The target was a bacterial DUF5666 domain-containing protein, and the binder was a nanobody, numbered here sequentially along its chain.

Target sequence: METTIIHIMESWPLQLVLQSDSVREDVVLDENVRIYRAGVLVDPGVLRPGQRVRVLRRAPDSDTTVTELEIIP

Starting nanobody: QVQLVESGGGLVQAGGSLRLSCAASGYPLSIMTNGWYRQAPGKERELVAGISRSTGTTYYADSVKGRFTISRDNAKNTVYLQMNSLKPEDTAVYYCAALSTGRTVDWYWGQGTQVTVSS

In silico complex, binder last:
């Protein structure tokens, strides 16, 4: 379930546009989101358009709120 | 349908203060993340401040940190922006925003209120 970040909107909470093939999805990052790169927790400030990512977890009360994200090298 | 109405804008001298209000109807603000954004002529809309729906955690842009305070009164279904030590570069149209998340990401915006800070 790999997607690519095609846009990062400068909002609070931060909003990403994720794309897999021809399907686009808008998500927001939970204020306490955990983001991993090579198994190490990283700051949301490292996110850039063009990165491949995997959504590991979503909030139980919101399909569009990401609580855990993995950056795929 | 969420409706947001801003008020409290106006003309003020540098160093002065204004308090913006954003009254919401249609949905409780307590179940949405709220924020203030601003847009000066010829510039893109920028985030000023935010307040989370559940914890009340706040965020401030570096340019306003220490001068502006966002707050929410859930009983009045209203979010506020207290703006102190105003500078000419704070001149902009200020927009209240509410974010609802579920199956989709939905942003709701007010009409905007003009803030003009004269030197």

The site on the target combined a loop bearing S11, W12 and P13, strand residues Q15 and D26 to V28, and acidic loops around E31 and D61 to T64. Every structure and binding outcome below was predicted by computation, and none was measured. Each step mutated the template, meaning the best design so far.

Step 1 made G102->S and V105->S in the binder's CDR3. G102 had formed backbone hydrogen bonds with target D63 and T64, while V105 lay against D26, V27, V28 and T64. The pair left a much weaker predicted binder, with no reliable docked arrangement. Losing valine's nonpolar surface was a plausible cause, although the two mutations were not separated.

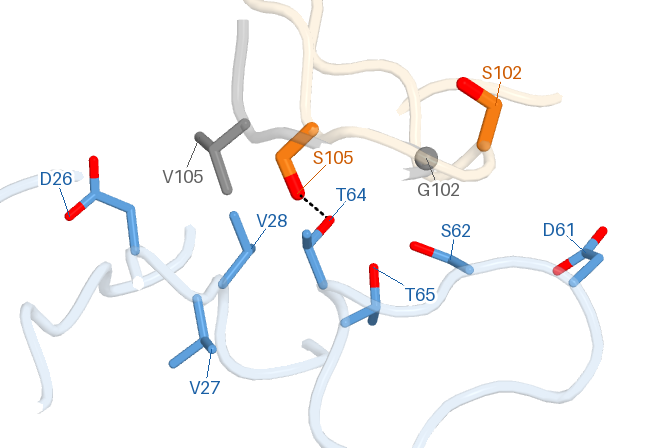
G102->S and V105->S near target D26 to V28, S62 and T64, with old side chains gray, new ones orange and target residues blue. Each close-up shows one of several predicted models, with close polar atoms joined by dashes; the discussion ignores those that don't recur across predictions.

Step 2 made L99->Y in CDR3, where leucine rested on target P13. Judged against the template, it conferred greatly diminished predicted binding. The complex could not be placed with confidence, perhaps because a long, rigid ring fitted poorly beside the proline.

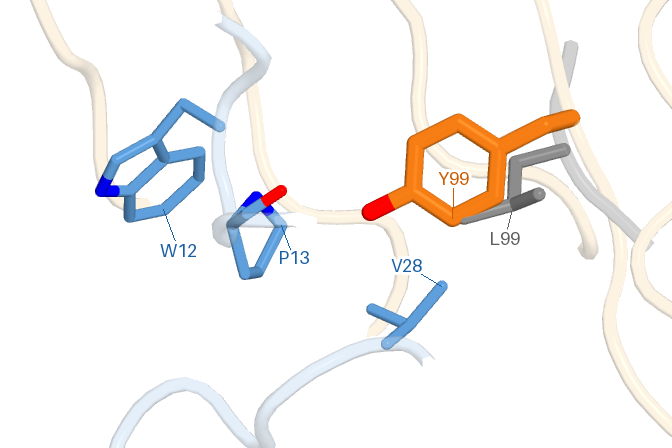
L99->Y with target W12, P13 and V28.

Step 3 combined T33->W in CDR1 with Y59->W in CDR2. Both old residues touched target W12, and T33 also met P13. In the model, the pair appeared to impair binding severely. No dependable complex emerged, suggesting that the added bulk crowded the target's tryptophan.

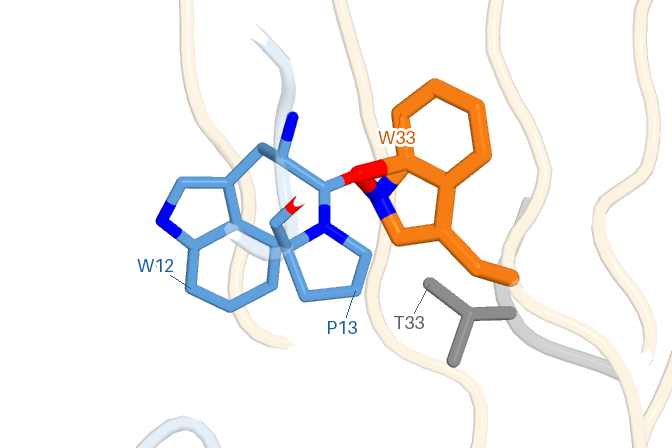
T33->W with target W12 and P13.

Step 4 paired T33->L, at that same W12 and P13 contact, with G50->H in CDR2, where glycine only grazed W12. According to the prediction, the binder became far worse at holding the target. Its position was uncertain, and either larger side chain could have taken space that W12 needed.

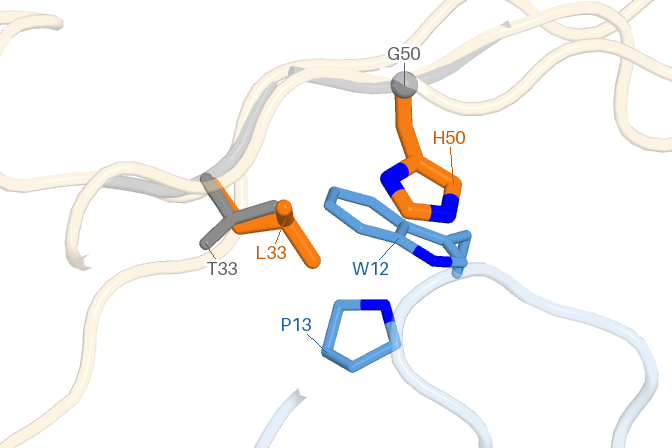
T33->L and G50->H overlaid on the template's pose, with target W12 and P13.

Step 5 made G50->R and Y59->S, changing the glycine near target W12 and the tyrosine lying against it. The predicted outcome was a large loss, with no convincing binding arrangement. Arginine may have obstructed W12, while serine could not supply tyrosine's aromatic surface.

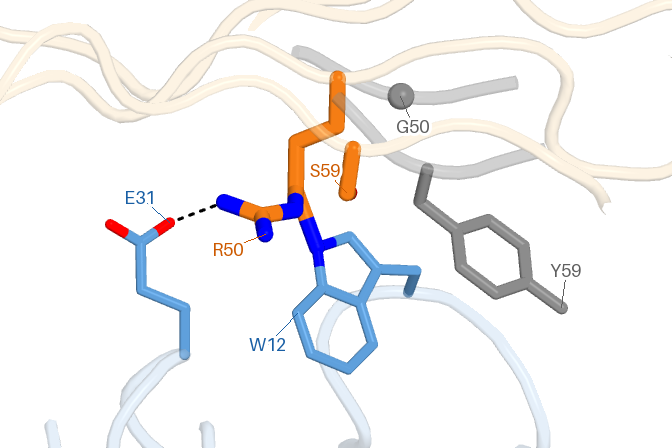
G50->R and Y59->S with target W12 and E31.

Step 6 made G102->R alone, at the glycine whose backbone bonded to target D63 and T64. This left a stronger predicted binder, which became the template. R102 kept only the D63 backbone bond, but neighboring binder T101 gained packing against V28 and backbone hydrogen bonds to S62 and T64. The loop may have settled more favorably, and positive charge may have suited the acidic surroundings, although no salt bridge appeared.

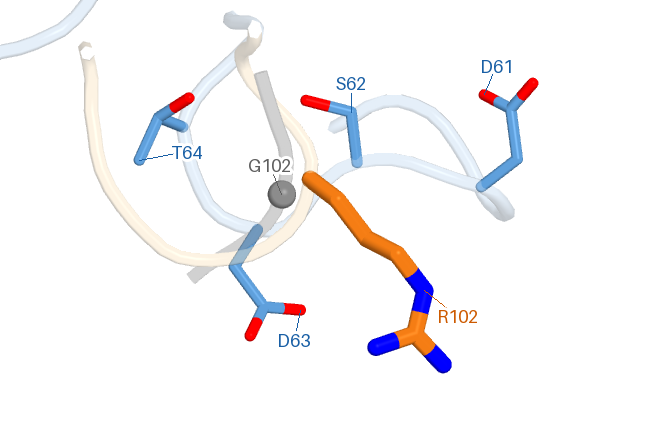
G102->R with target D61 to T64.

Step 7 made W107->Y in CDR3, where tryptophan lay against target S11 and hydrogen-bonded to Q15. Compared with the template, it conferred sharply diminished predicted binding. Tyrosine scarcely reached either partner, and binder framework residue Y37 lost its hydrogen bond to the W12 backbone. The larger indole ring probably helped seat this whole target loop.

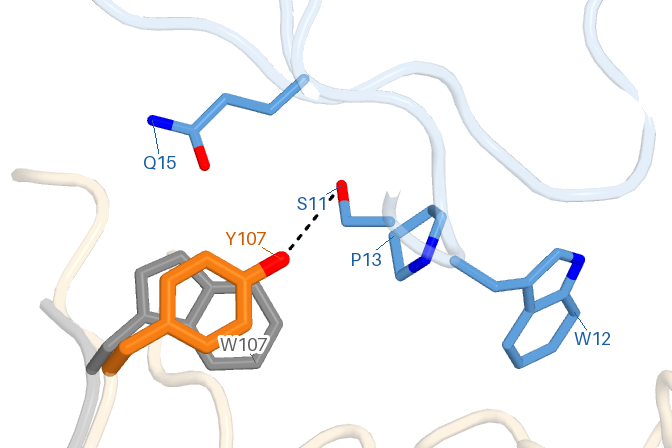
W107->Y with target S11, W12, P13 and Q15.

Step 8 made S52->T in CDR2, another contact with target W12. The mutation appeared to impair modeled binding. Threonine still touched W12, but binder framework residue L47 lost contact with S11, so the extra methyl group may have nudged the target loop.

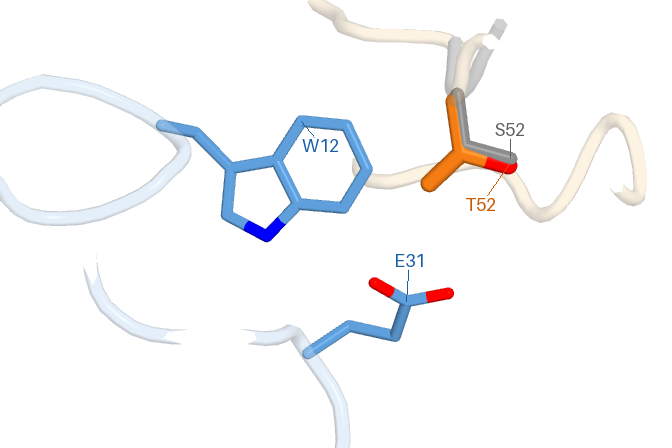
S52->T with target W12 and E31.

Step 9 combined T57->K in CDR2 with T101->S in CDR3. T57 had touched and hydrogen-bonded to target E31, while T101 met V28 and bonded to S62 and T64. The prediction made this binder much worse at holding the target. K57 bonded to N32 instead of E31. S101 kept the backbone bonds, but switched its other hydrogen bond from S62 to T65 and lost V28, plausibly for lack of a methyl group. Either mutation could have been responsible.

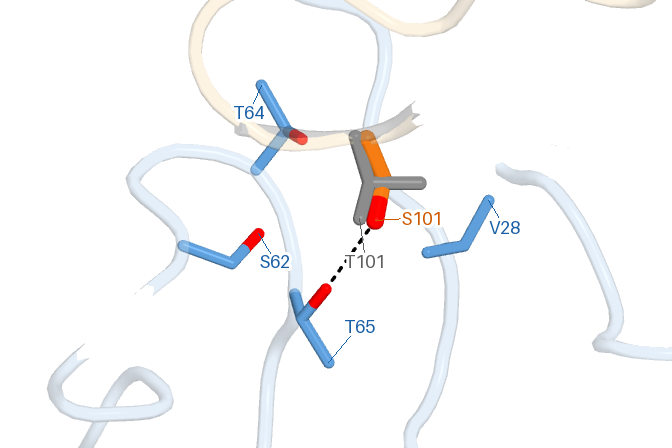
T101->S with target V28, S62, T64 and T65.

Step 10 made T57->N alone, again at the contact with target E31. The predicted outcome was about a wash, and the template stayed. Asparagine lost the packing but kept the hydrogen bond, suggesting that another small polar residue could serve here.

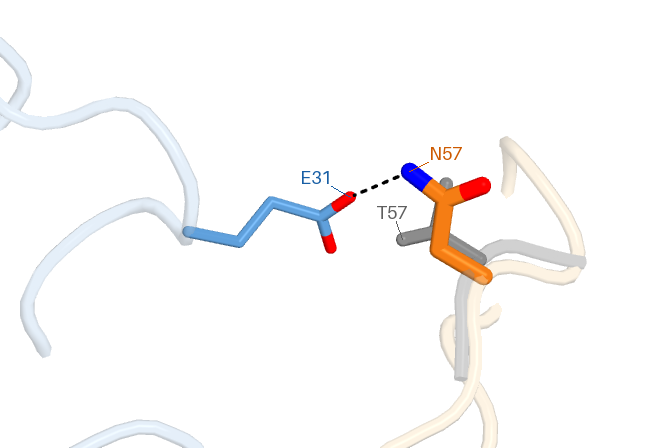
T57->N with target E31.

Step 11 made T57->E and Y59->W, at the CDR2 contacts with target E31 and W12, respectively. The pair left a far weaker predicted binder that could not be docked reliably. Repulsion between glutamates and crowding of W12 were both plausible.

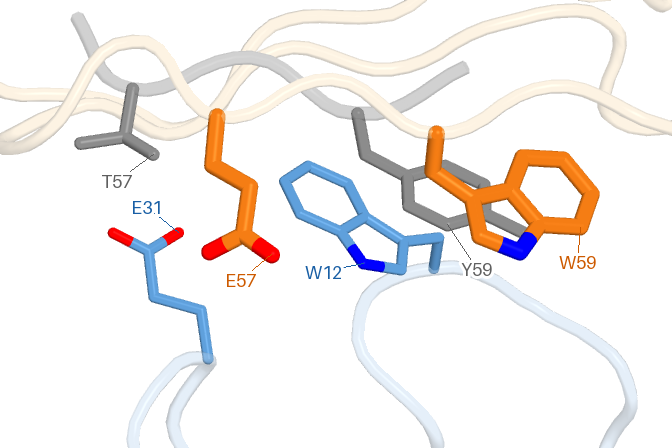
T57->E and Y59->W with target W12 and E31.

Step 12 paired G50->L, near target W12, with R103->L in CDR3, where arginine only brushed D63 and T64. Against the template, they conferred greatly diminished predicted binding, without a trustworthy pose. Filling the space at position 50 was again a suspect, though removing a positive charge near D63 might also have mattered.

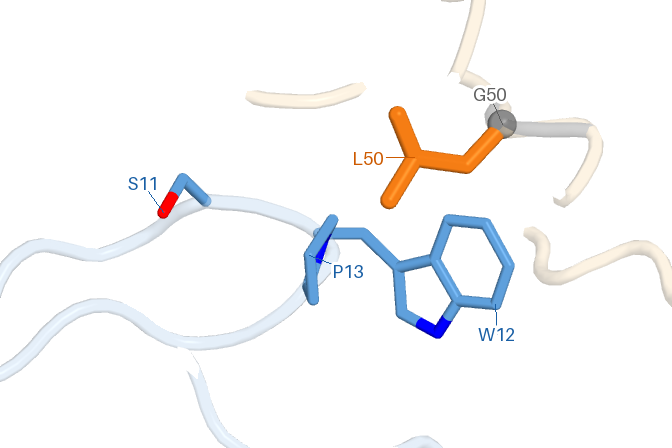
G50->L overlaid on the template's pose, with target S11, W12 and P13.

Step 13 combined I51->N in CDR2, which hardly touched target W12, with R102->K, at the backbone bond to D63. The pair appeared to impair modeled binding severely. Both positions kept those contacts, and binder T101 gained a backbone-to-backbone bond with T64. However, binder Y37 lost its W12 bond, and L47 and W107 lost their packing on S11. Isoleucine may have supported the nanobody's fold beneath this surface, but lysine's share of the loss remained unknown.

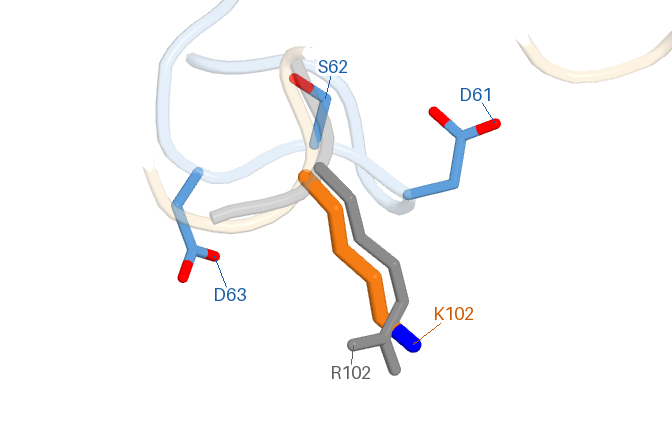
R102->K with target D61, S62 and D63.

Step 14 made M32->K in CDR1 and T57->I in CDR2. Methionine had no consistent target contact, while threonine touched and bonded to E31. According to the prediction, the pair made the binder better at holding the target, and it became the template. K32 formed salt bridges with target D30 and E31, I57 lay against W12 and E31, and binder V105 reached Q15. Binder S52 lost its W12 packing and R53 its salt bridge to D61. Complementary charge and added nonpolar surface probably outweighed those losses, though neither mutation was tested alone.

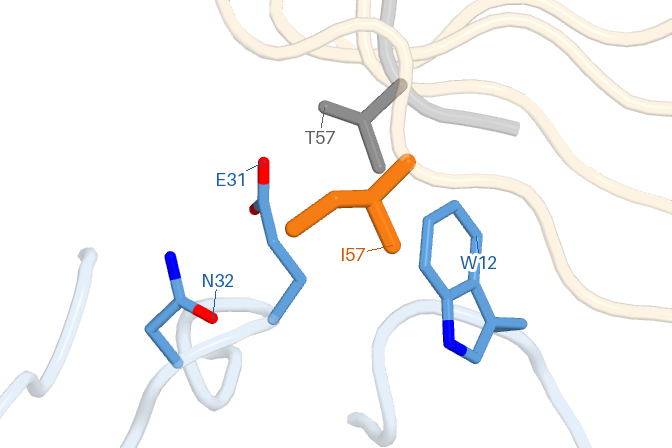
T57->I with target W12, E31 and N32.

Step 15 made T104->K in CDR3, where threonine only skimmed target T64. The predicted outcome was a loss. Lysine made no more contact than threonine, and binder V105 lost Q15, hinting at a shift in the loop. Extra positive charge was evidently not sufficient by itself.

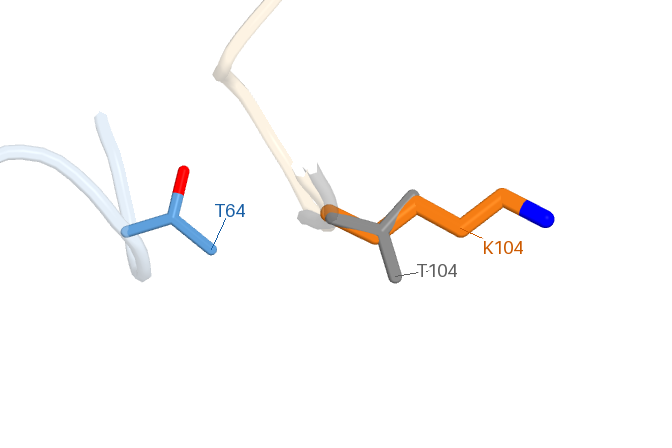
T104->K with target T64.

Step 16 made G50->D and Y59->N, replacing the glycine near target W12 and the tyrosine against it. This left a much weaker predicted binder whose placement was unresolved. Two polar groups, one charged, were probably poor neighbors for the largely nonpolar indole.

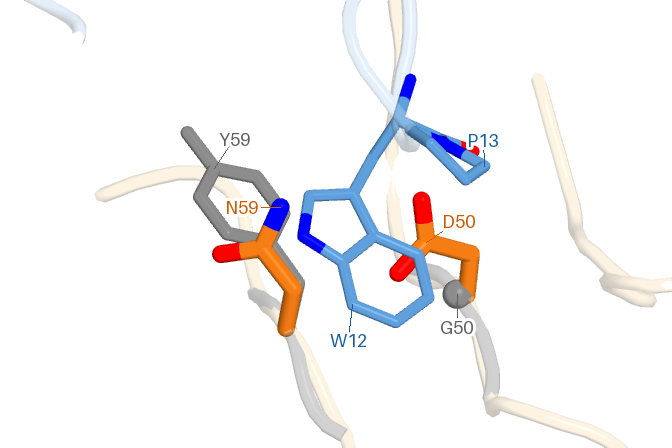
G50->D and Y59->N overlaid on the template's pose, with target W12 and P13.

Step 17 combined L99->I, at the contact with target P13, and R103->E, on the fringe of D63 and T64. Judged against the template, they conferred diminished predicted binding. I99 barely reached P13 and E103 stayed peripheral, although binder W107 picked up target M9. Isoleucine's different branching or glutamate's negative charge near D63 could have explained the loss.

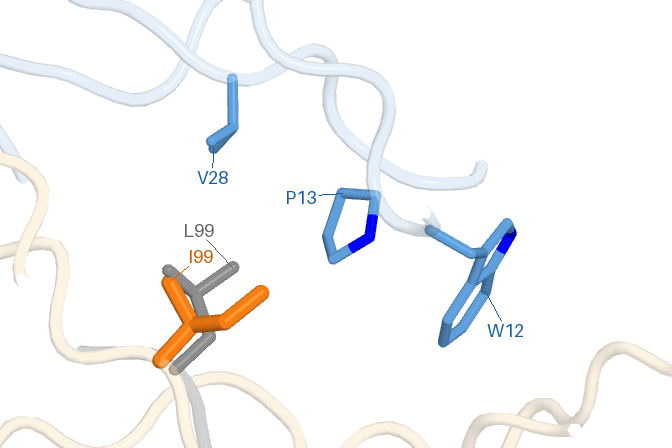
L99->I with target W12, P13 and V28.

Step 18 made R102->N, at the backbone bond to target D63. It appeared to impair modeled binding. The bond survived, and binder L99 and W107 even gained contacts with V28 and M9, respectively. The contacts did not explain the decline, though losing positive charge near D61 and D63 might have contributed.

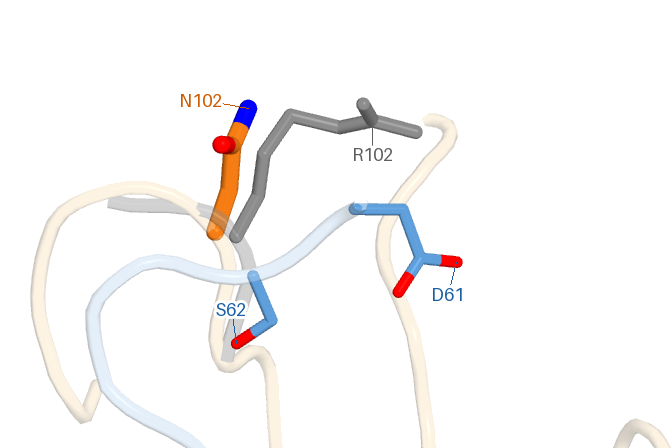
R102->N with target D61 and S62.

The best design was therefore the template from step 14, carrying M32->K, T57->I and G102->R. It was predicted to bind far better than the starting nanobody, with a confidently modeled interface.

Final nanobody: QVQLVESGGGLVQAGGSLRLSCAASGYPLSIKTNGWYRQAPGKERELVAGISRSTGITYYADSVKGRFTISRDNAKNTVYLQMNSLKPEDTAVYYCAALSTRRTVDWYWGQGTQVTVSS

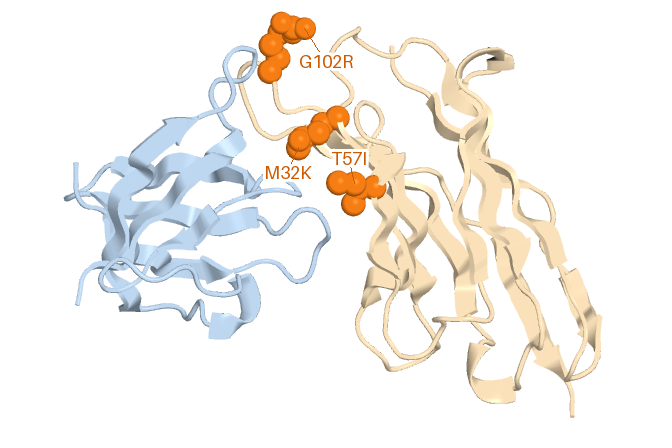
The final complex, with the target pale blue, the binder pale orange and side chains that differ from the start as orange spheres.

For this target, the predictions favored a close fit around W12 and P13: small binder residues at T33 and S52, glycine at 50, aromatic Y59, and nonpolar L47, I57 and L99. They also favored keeping Y37 and W107, which held the same target loop and, through W107, Q15. At the acidic D30 and E31, the preferred design offered positively charged K32 and hydrogen bonds from S52 and T55. In CDR3, it used T101 and R102 to bond along target S62 to T65, with nonpolar V105 against the D26 to V28 strand.

The predictions disfavored enlarging binder residues 33, 50, 52 or 99, shrinking W107, replacing Y59, I51 or R102, putting lysine at 104, and placing acidic side chains near the target's own. Several of these warnings, including those for 33, 50, 51, 59 and the acids, rested only on paired mutations and were correspondingly less certain.